Target, a pyridoxamine 5'-phosphate oxidase family protein from Nitrosopumilus sp.: MNFKQFCENIVDAHIKKMQESLCLDMPFVIITYKKGEISMKPFLYTDGSPMDYAQQIIDNESPEMYVIASEAWMKKVTHETLDEYAKKYKWGDIIKDDSKEECLIFVGKTMDGKQKFNKIFRIIRHGTEIIFDEIKGRDNRNPDFESEKLT

Starting design, a 70-residue minibinder: MSKIILDDLDDFLDAPPPKIAVLKFRDGDGKIEYLILMYFSPEELEEFFKKNGIDEDSEDYKEYMEYIKK

Backbone model:
Amino acid sequence: MNFKQFCENIVDAHIKKMQESLCLDMPFVIITYKKGEISMKPFLYTDGSPMDYAQQIIDNESPEMYVIASEAWMKKVTHETLDEYAKKYKWGDIIKDDSKEECLIFVGKTMDGKQKFNKIFRIIRHGTEIIFDEIKGRDNRNPDFESEKLT
Amino acid sequence: MSKIILDDLDDFLDAPPPKIAVLKFRDGDGKIEYLILMYFSPEELEEFFKKNGIDEDSEDYKEYMEYIKK
């Protein structure tokens, strides 16, 4: 199984199961591949980054490749309002914002670091129907993200 | 609380506390857009796991794993 197929199959499976039943309501999971074996483990974090906790699993399993699937809160803002909202939000404060949205994030890597995979979907709920709307960048590929770490 | 603008999406998972990140991206029309991303709080995560653990014997889990192997 090549890396691209591994990641795309996980995206399709995760979305399908969320749409069918919601019984895979697992906001943070890591899926690993090693020697034809695939493993899925949920993880929790308390005082570190999600990657700090996922790295413990990666170190223990030594996979050839992995995907982290993560749900998160998101809010679309303008350049003019960015600083206002970034300053107002703290751990958990976005939950009080009625205009916030849910998103689904996939991050995949090979252990040699040569291949990466990133996708983000807006989650849109209409009654019992769930629609996943991929956020894409220029040329209908993954978004061309620029990012800044908040500390 | 300081702001993080991530270079790509995988940097979001490495964001230190507080777990707020800002993604700046260019859409298909070239327009610059901003997304604030925030992890679920520990309380929100614990609520999910109290209700639903991973049941490796369930049909949903088996179907998920079979689908990945295609």
């Amino acid at each position: 199984m090549n890396f691209k197929q591994f990641c795309e199959n996980i995206v399709d499976a995760h979305i399908k199961k969320m749409q069918e039943s919601l019984c895979l309501d697992m906001p943070f999971v890591i899926i690993t591949y090693k020697k034809g074996e695939i493993s899925m483990k949920p993880f929790l974090y308390t005082d570190g980054s999600p990657m700090d906790y996922a790295q413990q699993i990666i170190d223990n399993e030594s996979p050839e490749m992995y995907v982290i699937a993560s749900e998160a809160w998101m809010k679309k803002v303008t350049h003019e309002t960015l600083d206002e909202y970034a300053k107002k939000y703290k751990w958990g404060d976005i939950i009080k914002d009625d205009s916030k949205e849910e998103c689904l994030i996939f991050v995949g890597k090979t252990m040699d670091g040569k291949q990466k995979f990133n996708k983000i979907f807006r989650i849109i709920r209409h009654g019992t129907e769930i629609i996943f709307d991929e956020i894409k960048g220029r040329d209908n590929r993954n978004p061309d993200f620029e990012s800044e770490k908040l500390t | 609380m300081s702001k993080i603008i991530l270079d790509d999406l995988d940097d979001f998972l490495d964001a230190p506390p507080p777990k707020i990140a800002v993604l700046k991206f260019r859409d298909g029309d070239g327009k610059i857009e901003y997304l604030i991303l925030m992890y679920f709080s520990p309380e929100e995560l614990e609520e999910f796991f109290k209700k639903n653990g991973i049941d490796e014997d369930s049909e949903d889990y088996k179907e998920y794993m079979e689908y990945i192997k295609k």

The site was broad. The binder's third strand paired with the target's strand from Trp73 to Val77. Its first helix lay against target Met51, Ile105 and Val107, its second against Pro27, Phe28 and Leu44, and its third against His14, Lys17 and Met40. Nothing was assayed; all structures and effects on binding were computed. Each mutant was built on and compared with the best design so far, called the reference.

The Y34K/L37Q form of the binder was predicted to grip the target far less tightly. Binder Tyr34 had hydrogen-bonded to target His79 and rested against Val77 and Leu82, while binder Leu37 touched Met74. The mutant could not be placed reliably, but polar side chains probably suited these greasy contacts poorly.

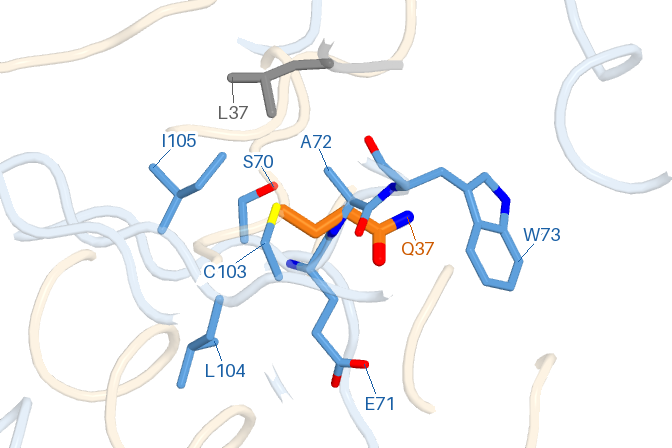
L37Q laid onto the earlier design's pose near target Ala72, Trp73 and Ile105, with the old side chain gray, the new one orange and target residues blue. These views use one predicted model apiece and draw its polar contacts as dashes; a bond that most other predictions lack is treated as absent in the text.

The M38Q/F48Q variant looked like a better binder in the model and became the reference. Binder Gln38 kept the backbone bond to target Trp73, gave up methionine's contacts with Lys90 and Trp91, and added a hydrogen bond to the backbone of Ile94. Binder Gln48 still touched Pro27 but no longer Asp25. Amides may suit these partly polar surroundings, though neither change was tested alone.

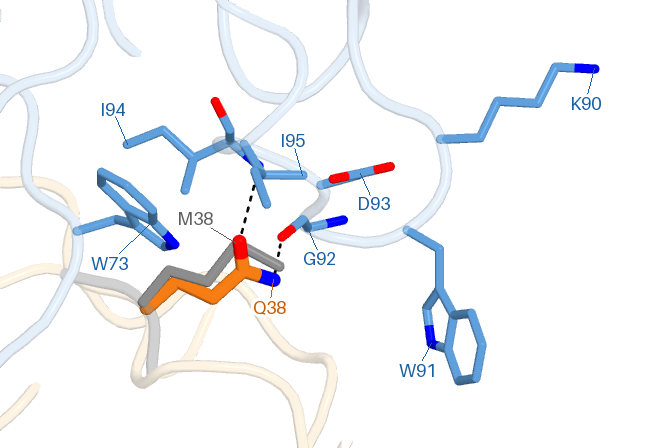
M38Q among target Trp73, Lys90, Trp91 and Ile94.

I36F/Y64V weakened predicted affinity. Binder Ile36 had nestled against target Val77, Leu82 and Tyr85, and binder Tyr64 had lain along Ala13, Lys17 and Met40 while hydrogen-bonding to His14. No trustworthy pose emerged, so crowding at 36 and lost reach at 64 were only plausible explanations.

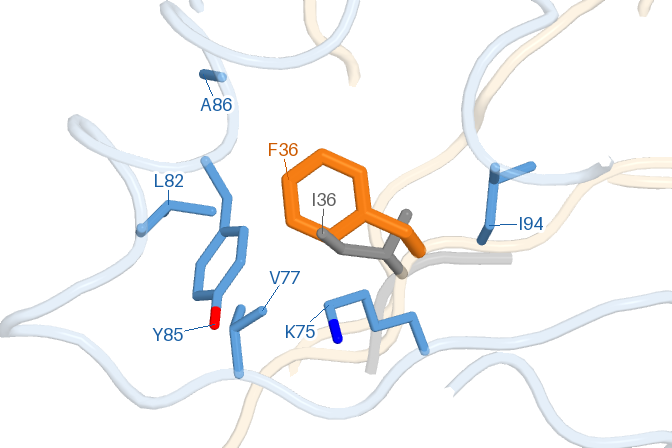
I36F beside target Val77, Leu82 and Tyr85.

Engineered into the reference, I36W/N52L loosened modelled binding. Binder Trp36 kept the backbone bond to target Lys75 and reached Tyr89, but lost Leu82. Binder Leu52 put a nonpolar group against the acidic Asp25, which asparagine had only grazed. Either could have cost something, though both aromatics at 36 had now appeared in poorer mutants.

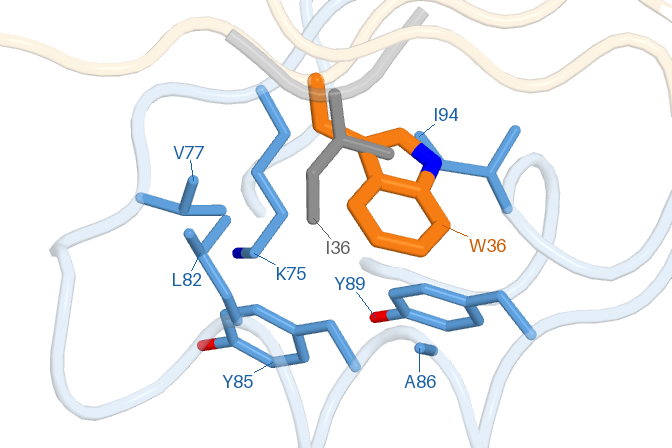
I36W with target Lys75, Val77, Leu82, Tyr85 and Tyr89.

The D10A/E33N substitutions were about neutral for predicted affinity and were not kept. Binder Ala10 lost the salt bridges to target Lys109 and Lys116, and binder Asn33 touched Lys76 without pairing charges. These bridges may have been worth little, as is common near solvent, or new contacts with target Trp91 may have compensated.

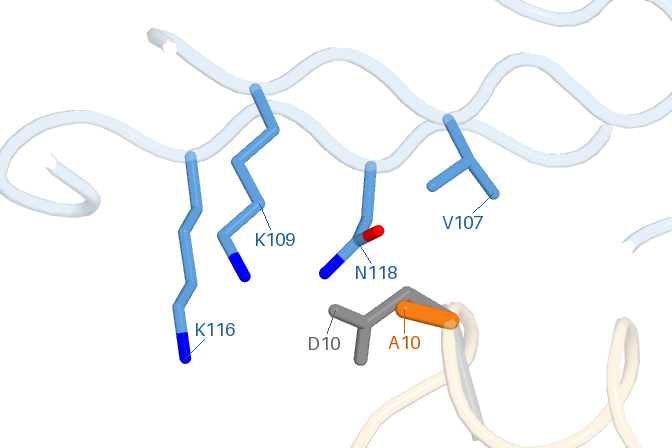
D10A near target Val107, Lys109, Lys116 and Asn118.

The I5Y/Q38E form was predicted to grip about as tightly, so the reference stayed. Binder Tyr5 lost isoleucine's contact with target Glu148. Binder Glu38 traded the hydrogen bond to Ile94's backbone for bonds to Trp91 and the backbone of Gly92, suggesting that this loop could accommodate more than one polar partner.

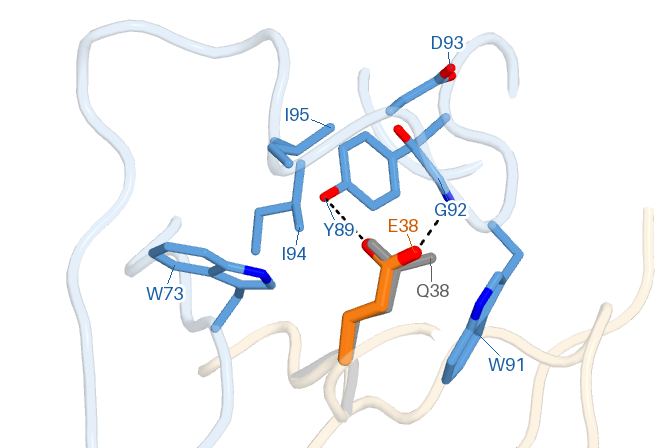
Q38E beside target Trp73, Trp91, Gly92 and Ile94.

The F49M/I54L variant looked like a worse binder in the model. Binder Met49 lost target Met26, and binder Leu54 lost Lys41 and Pro42. Both remained hydrophobic, so this patch appeared to care about shape as well as greasiness.

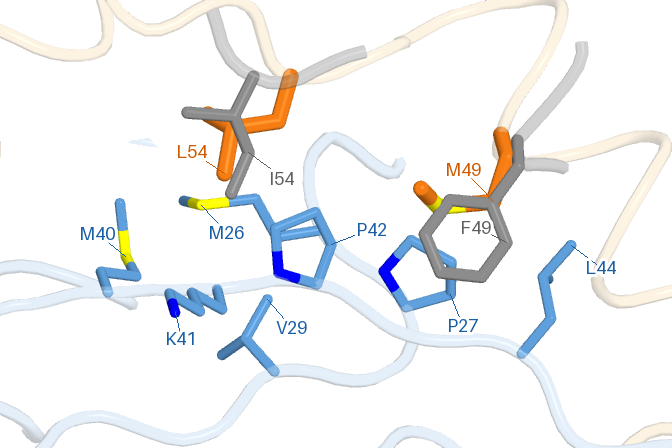
F49M/I54L against target Met26, Pro27, Met40, Pro42 and Leu44.

F49L/D60E lowered computed affinity. Binder Leu49 held none of phenylalanine's contacts with target Met26, Pro27, Pro42 and Leu44. Binder Glu60 kept aspartate's charge, yet lost its salt bridge to Lys17. As with methionine, a smaller side chain at 49 seemed to cover the patch less well.

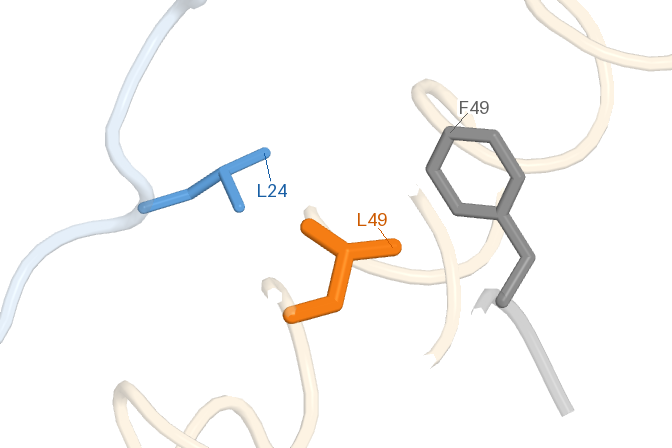
F49L near target Leu24, with the old binder laid onto the new pose.

Introduced into the reference, I54Y/S58L loosened predicted binding. Binder Tyr54 hydrogen-bonded to target Asp25 but left Met40, Lys41 and Pro42, and binder Leu58 merely brushed Leu44. The salt bridges from binder Asp60 and Glu63 to Lys17 also disappeared. The new bond apparently did not repay these losses.

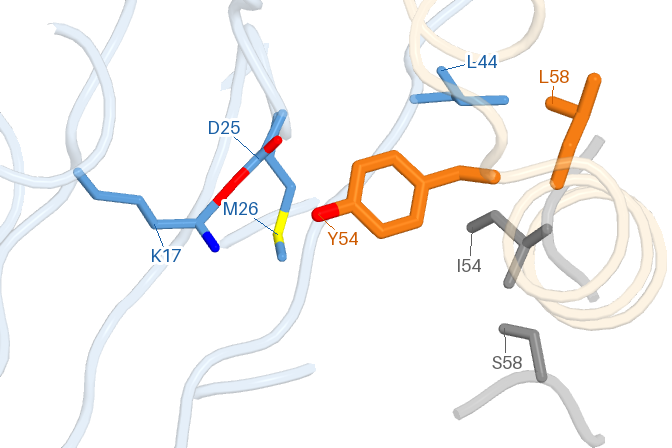
I54Y/S58L with target Lys17, Asp25, Met26 and Leu44, the old binder laid onto the new pose.

The I5Y/D7N substitutions left modelled affinity about as it was and were not carried forward. This time binder Tyr5 reached target Leu82, Ser147 and Glu148 and made a backbone hydrogen bond to Ser147, while binder Asn7 lost aspartate's bond to that serine. Two neutral results with different Tyr5 contacts suggested a tolerant position.

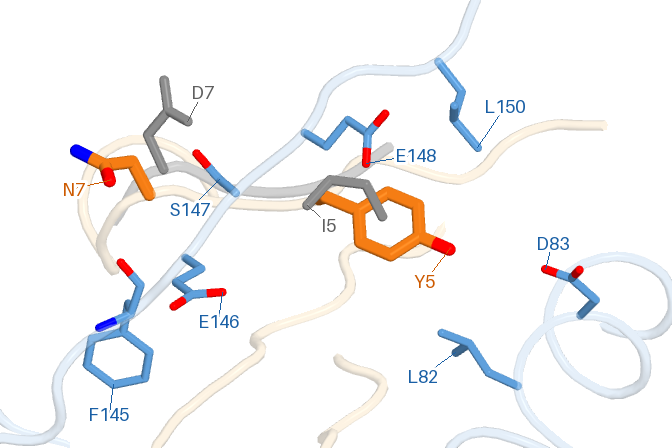
I5Y/D7N near target Leu82, Ser147 and Glu148.

The P42H/Y61I form was expected to hold the target less tightly. Binder His42 exchanged proline's contact with target Thr46 for a hydrogen bond to the backbone of Gly48, and binder Ile61 settled against Met26 and Met40. These local gains did not explain the result, although binder Leu13 did lose Phe28 and its backbone bond to Met51.

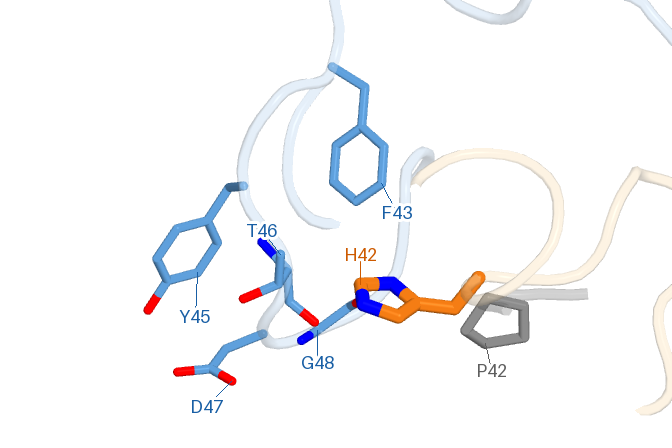
P42H beside target Tyr45, Thr46 and Gly48.

The D60S/Y64V variant was modelled as a worse binder. Binder Ser60 could not form a salt bridge with target Lys17. Binder Val64 touched Met26 and Met40 but lost Ala13, His14 and Lys17, including the hydrogen bond. Together, the shorter side chains probably loosened the hold on that target helix.

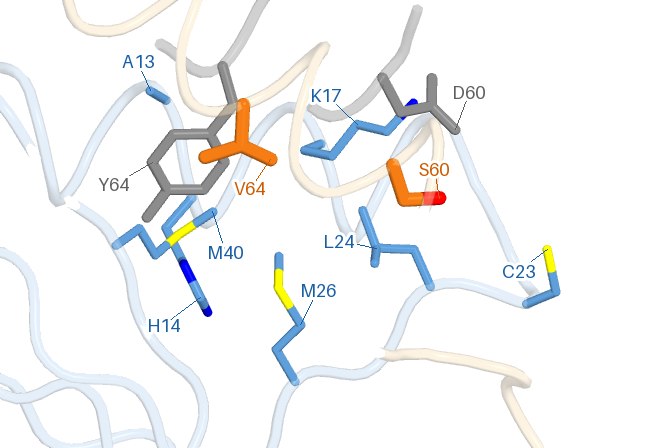
D60S/Y64V with target Ala13, His14, Lys17, Met26 and Met40.

L13K/E33W weakened predicted affinity. Binder Leu13 had sat among target Phe28, Ile68 and Val107, with a backbone bond to Met51; lysine made no lasting contact. Binder Trp33 touched Lys76 without a salt bridge. Since that bridge had also been lost in the neutral D10A/E33N mutant, a charge at the hydrophobic position 13 was the likelier cause.

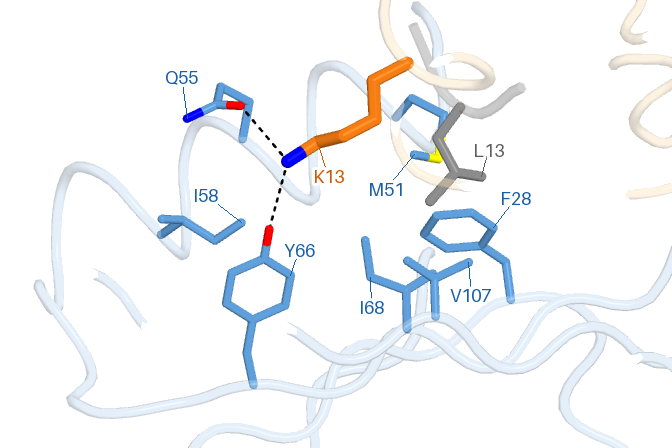
L13K near target Phe28, Met51, Ile68 and Val107.

Built into the reference, D27E/L45I loosened computed binding. Binder Glu27 gained a salt bridge to target Lys76, and binder Ile45 kept leucine's partners, Pro27, Phe28, Leu44 and Tyr45. These contacts did not account for the decline, though isoleucine's branching near the backbone generally suits a helix less well.

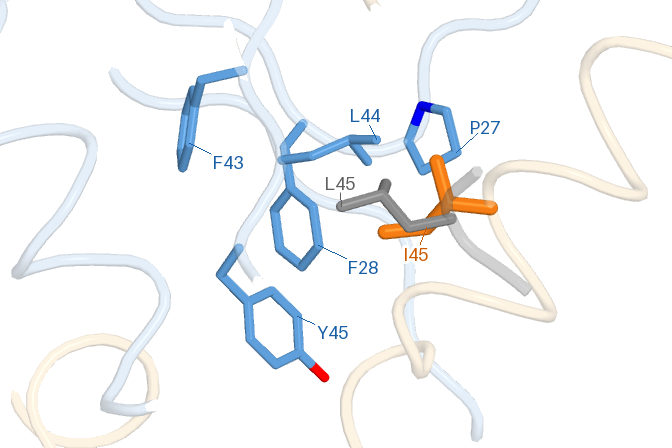
L45I against target Pro27, Phe28, Leu44 and Tyr45.

The F40I/N52H substitutions reduced predicted affinity. Binder Ile40 kept the backbone bond to target Tyr45 and the contact with Glu71, but lost Pro27, Ala72 and Trp73. Binder His52 made no stable contact, where asparagine had made little. The missing ring at 40 was therefore the more probable cause.

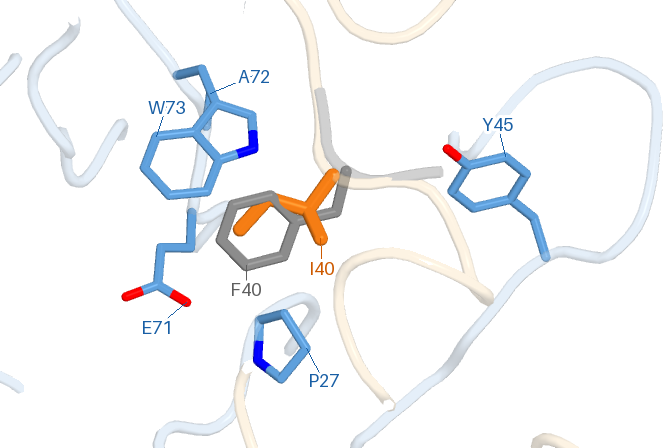
F40I among target Pro27, Tyr45, Glu71, Ala72 and Trp73.

The L37I/Q38V form was predicted to grip less tightly. Binder Ile37 still touched target Met74. Binder Val38 kept the strand pairing with Trp73 but could not hydrogen-bond to Ile94 through its side chain. This fitted a preference for a longer, polar residue at 38, although Ile37 may have contributed.

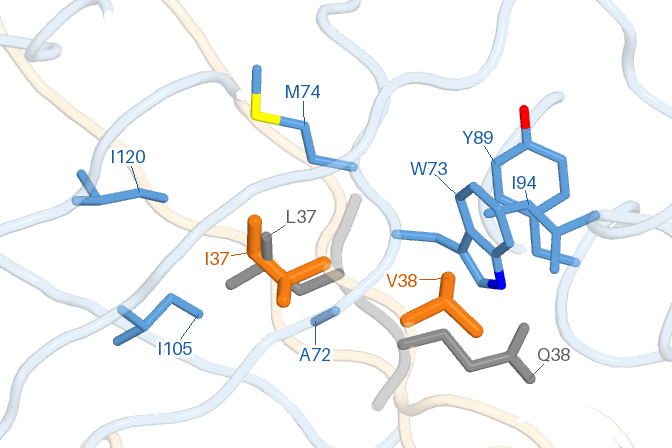
L37I/Q38V near target Trp73, Met74 and Ile94.

The A15V/P17Y variant looked like a far better binder in the model and became the reference. Binder Val15 only skimmed target Ser49 and Pro50, as alanine had, and binder Tyr17 grazed Tyr45 where proline had grazed Gly48. Such light contacts did not explain the gain. The altered loop may have reseated the binder, whose Asp10 gained a hydrogen bond to target Asn118 and whose Leu13 now pressed against Met51.

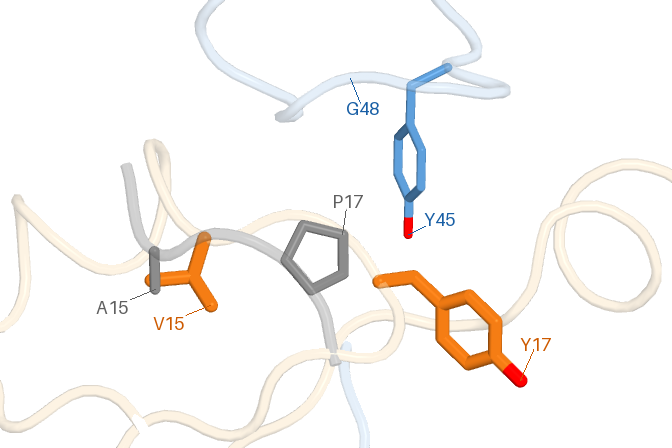
A15V/P17Y near target Tyr45 and Gly48.

P18G/Y39P greatly weakened predicted affinity. Binder Tyr39 had bridged target Phe28, Tyr45, Pro50 and Ala72, and proline kept only Pro50. Binder Gly18 just brushed Trp91, where proline had made no regular contact. Losing the ring probably mattered, but both changes could also have disturbed the backbone.

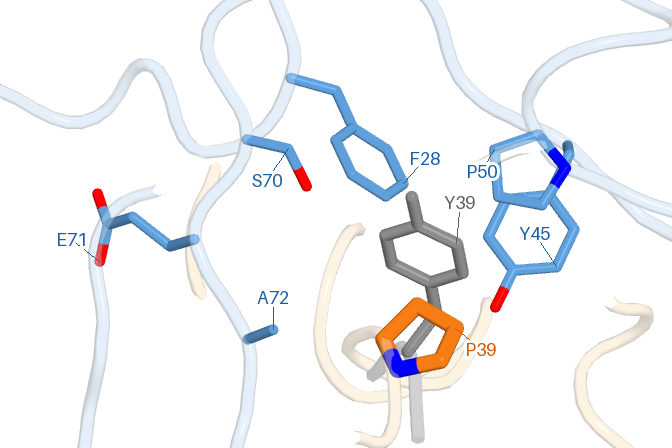
Y39P with target Phe28, Tyr45, Pro50 and Ala72.

Engineered into the reference, R26V/L35F loosened modelled binding. Binder Val26 kept the backbone bond to target Arg138 but lost the salt bridge to Glu148, touching Glu146 instead. Binder Phe35 kept Met74 and Lys76 and swapped Phe145 for Ile135. Either the lost charge or the added bulk could have been responsible.

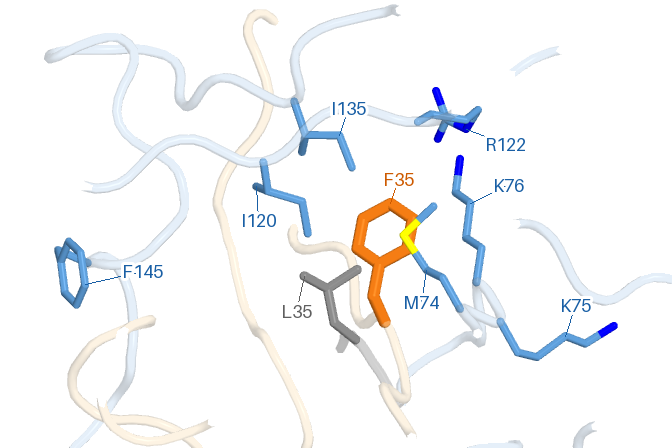
L35F among target Met74, Lys76, Ile135 and Phe145.

The best design carried A15V/P17Y/M38Q/F48Q and was predicted to bind far better than the start, with a confidently modelled interface.

Final sequence: MSKIILDDLDDFLDVPYPKIAVLKFRDGDGKIEYLILQYFSPEELEEQFKKNGIDEDSEDYKEYMEYIKK

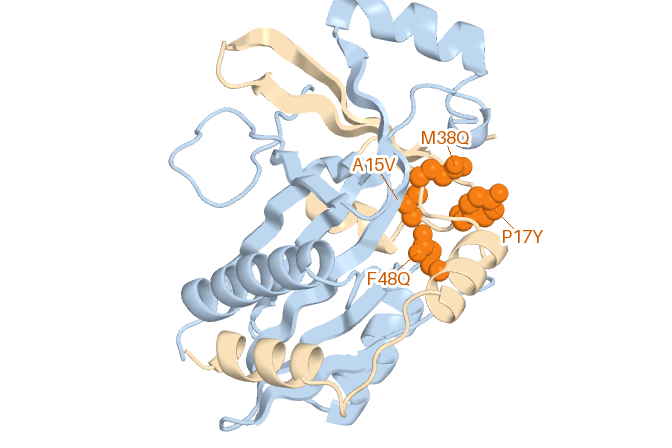
The final complex, with the target pale blue, the binder pale orange and side chains that differ from the start as orange spheres.

Since every mutant carried two changes, preferences at single positions were inferences. The predictions favored a binder strand paired with target Trp73 to Val77, bearing tyrosine at 34, a compact aliphatic residue at 36, leucine at 35 and 37, and glutamine or glutamate at 38. They favored binder Leu13 against target Ile68 and Val107, rings at binder 39, 40 and 49 with Leu45 and Ile54 over the surface from target Met26 to Pro50, and binder Asp60 and Tyr64 facing target Lys17 and His14. Valine at binder 15 with tyrosine at 17 gave the largest predicted gain, for reasons that remained unclear.

Binder positions 5, 7 and 10 appeared tolerant, and the salt bridges from 10 and 33 dispensable. The predictions argued against putting charge into hydrophobic contacts, enlarging position 36, shrinking the aromatic anchors, or assuming that one hydrophobic side chain could stand in for another.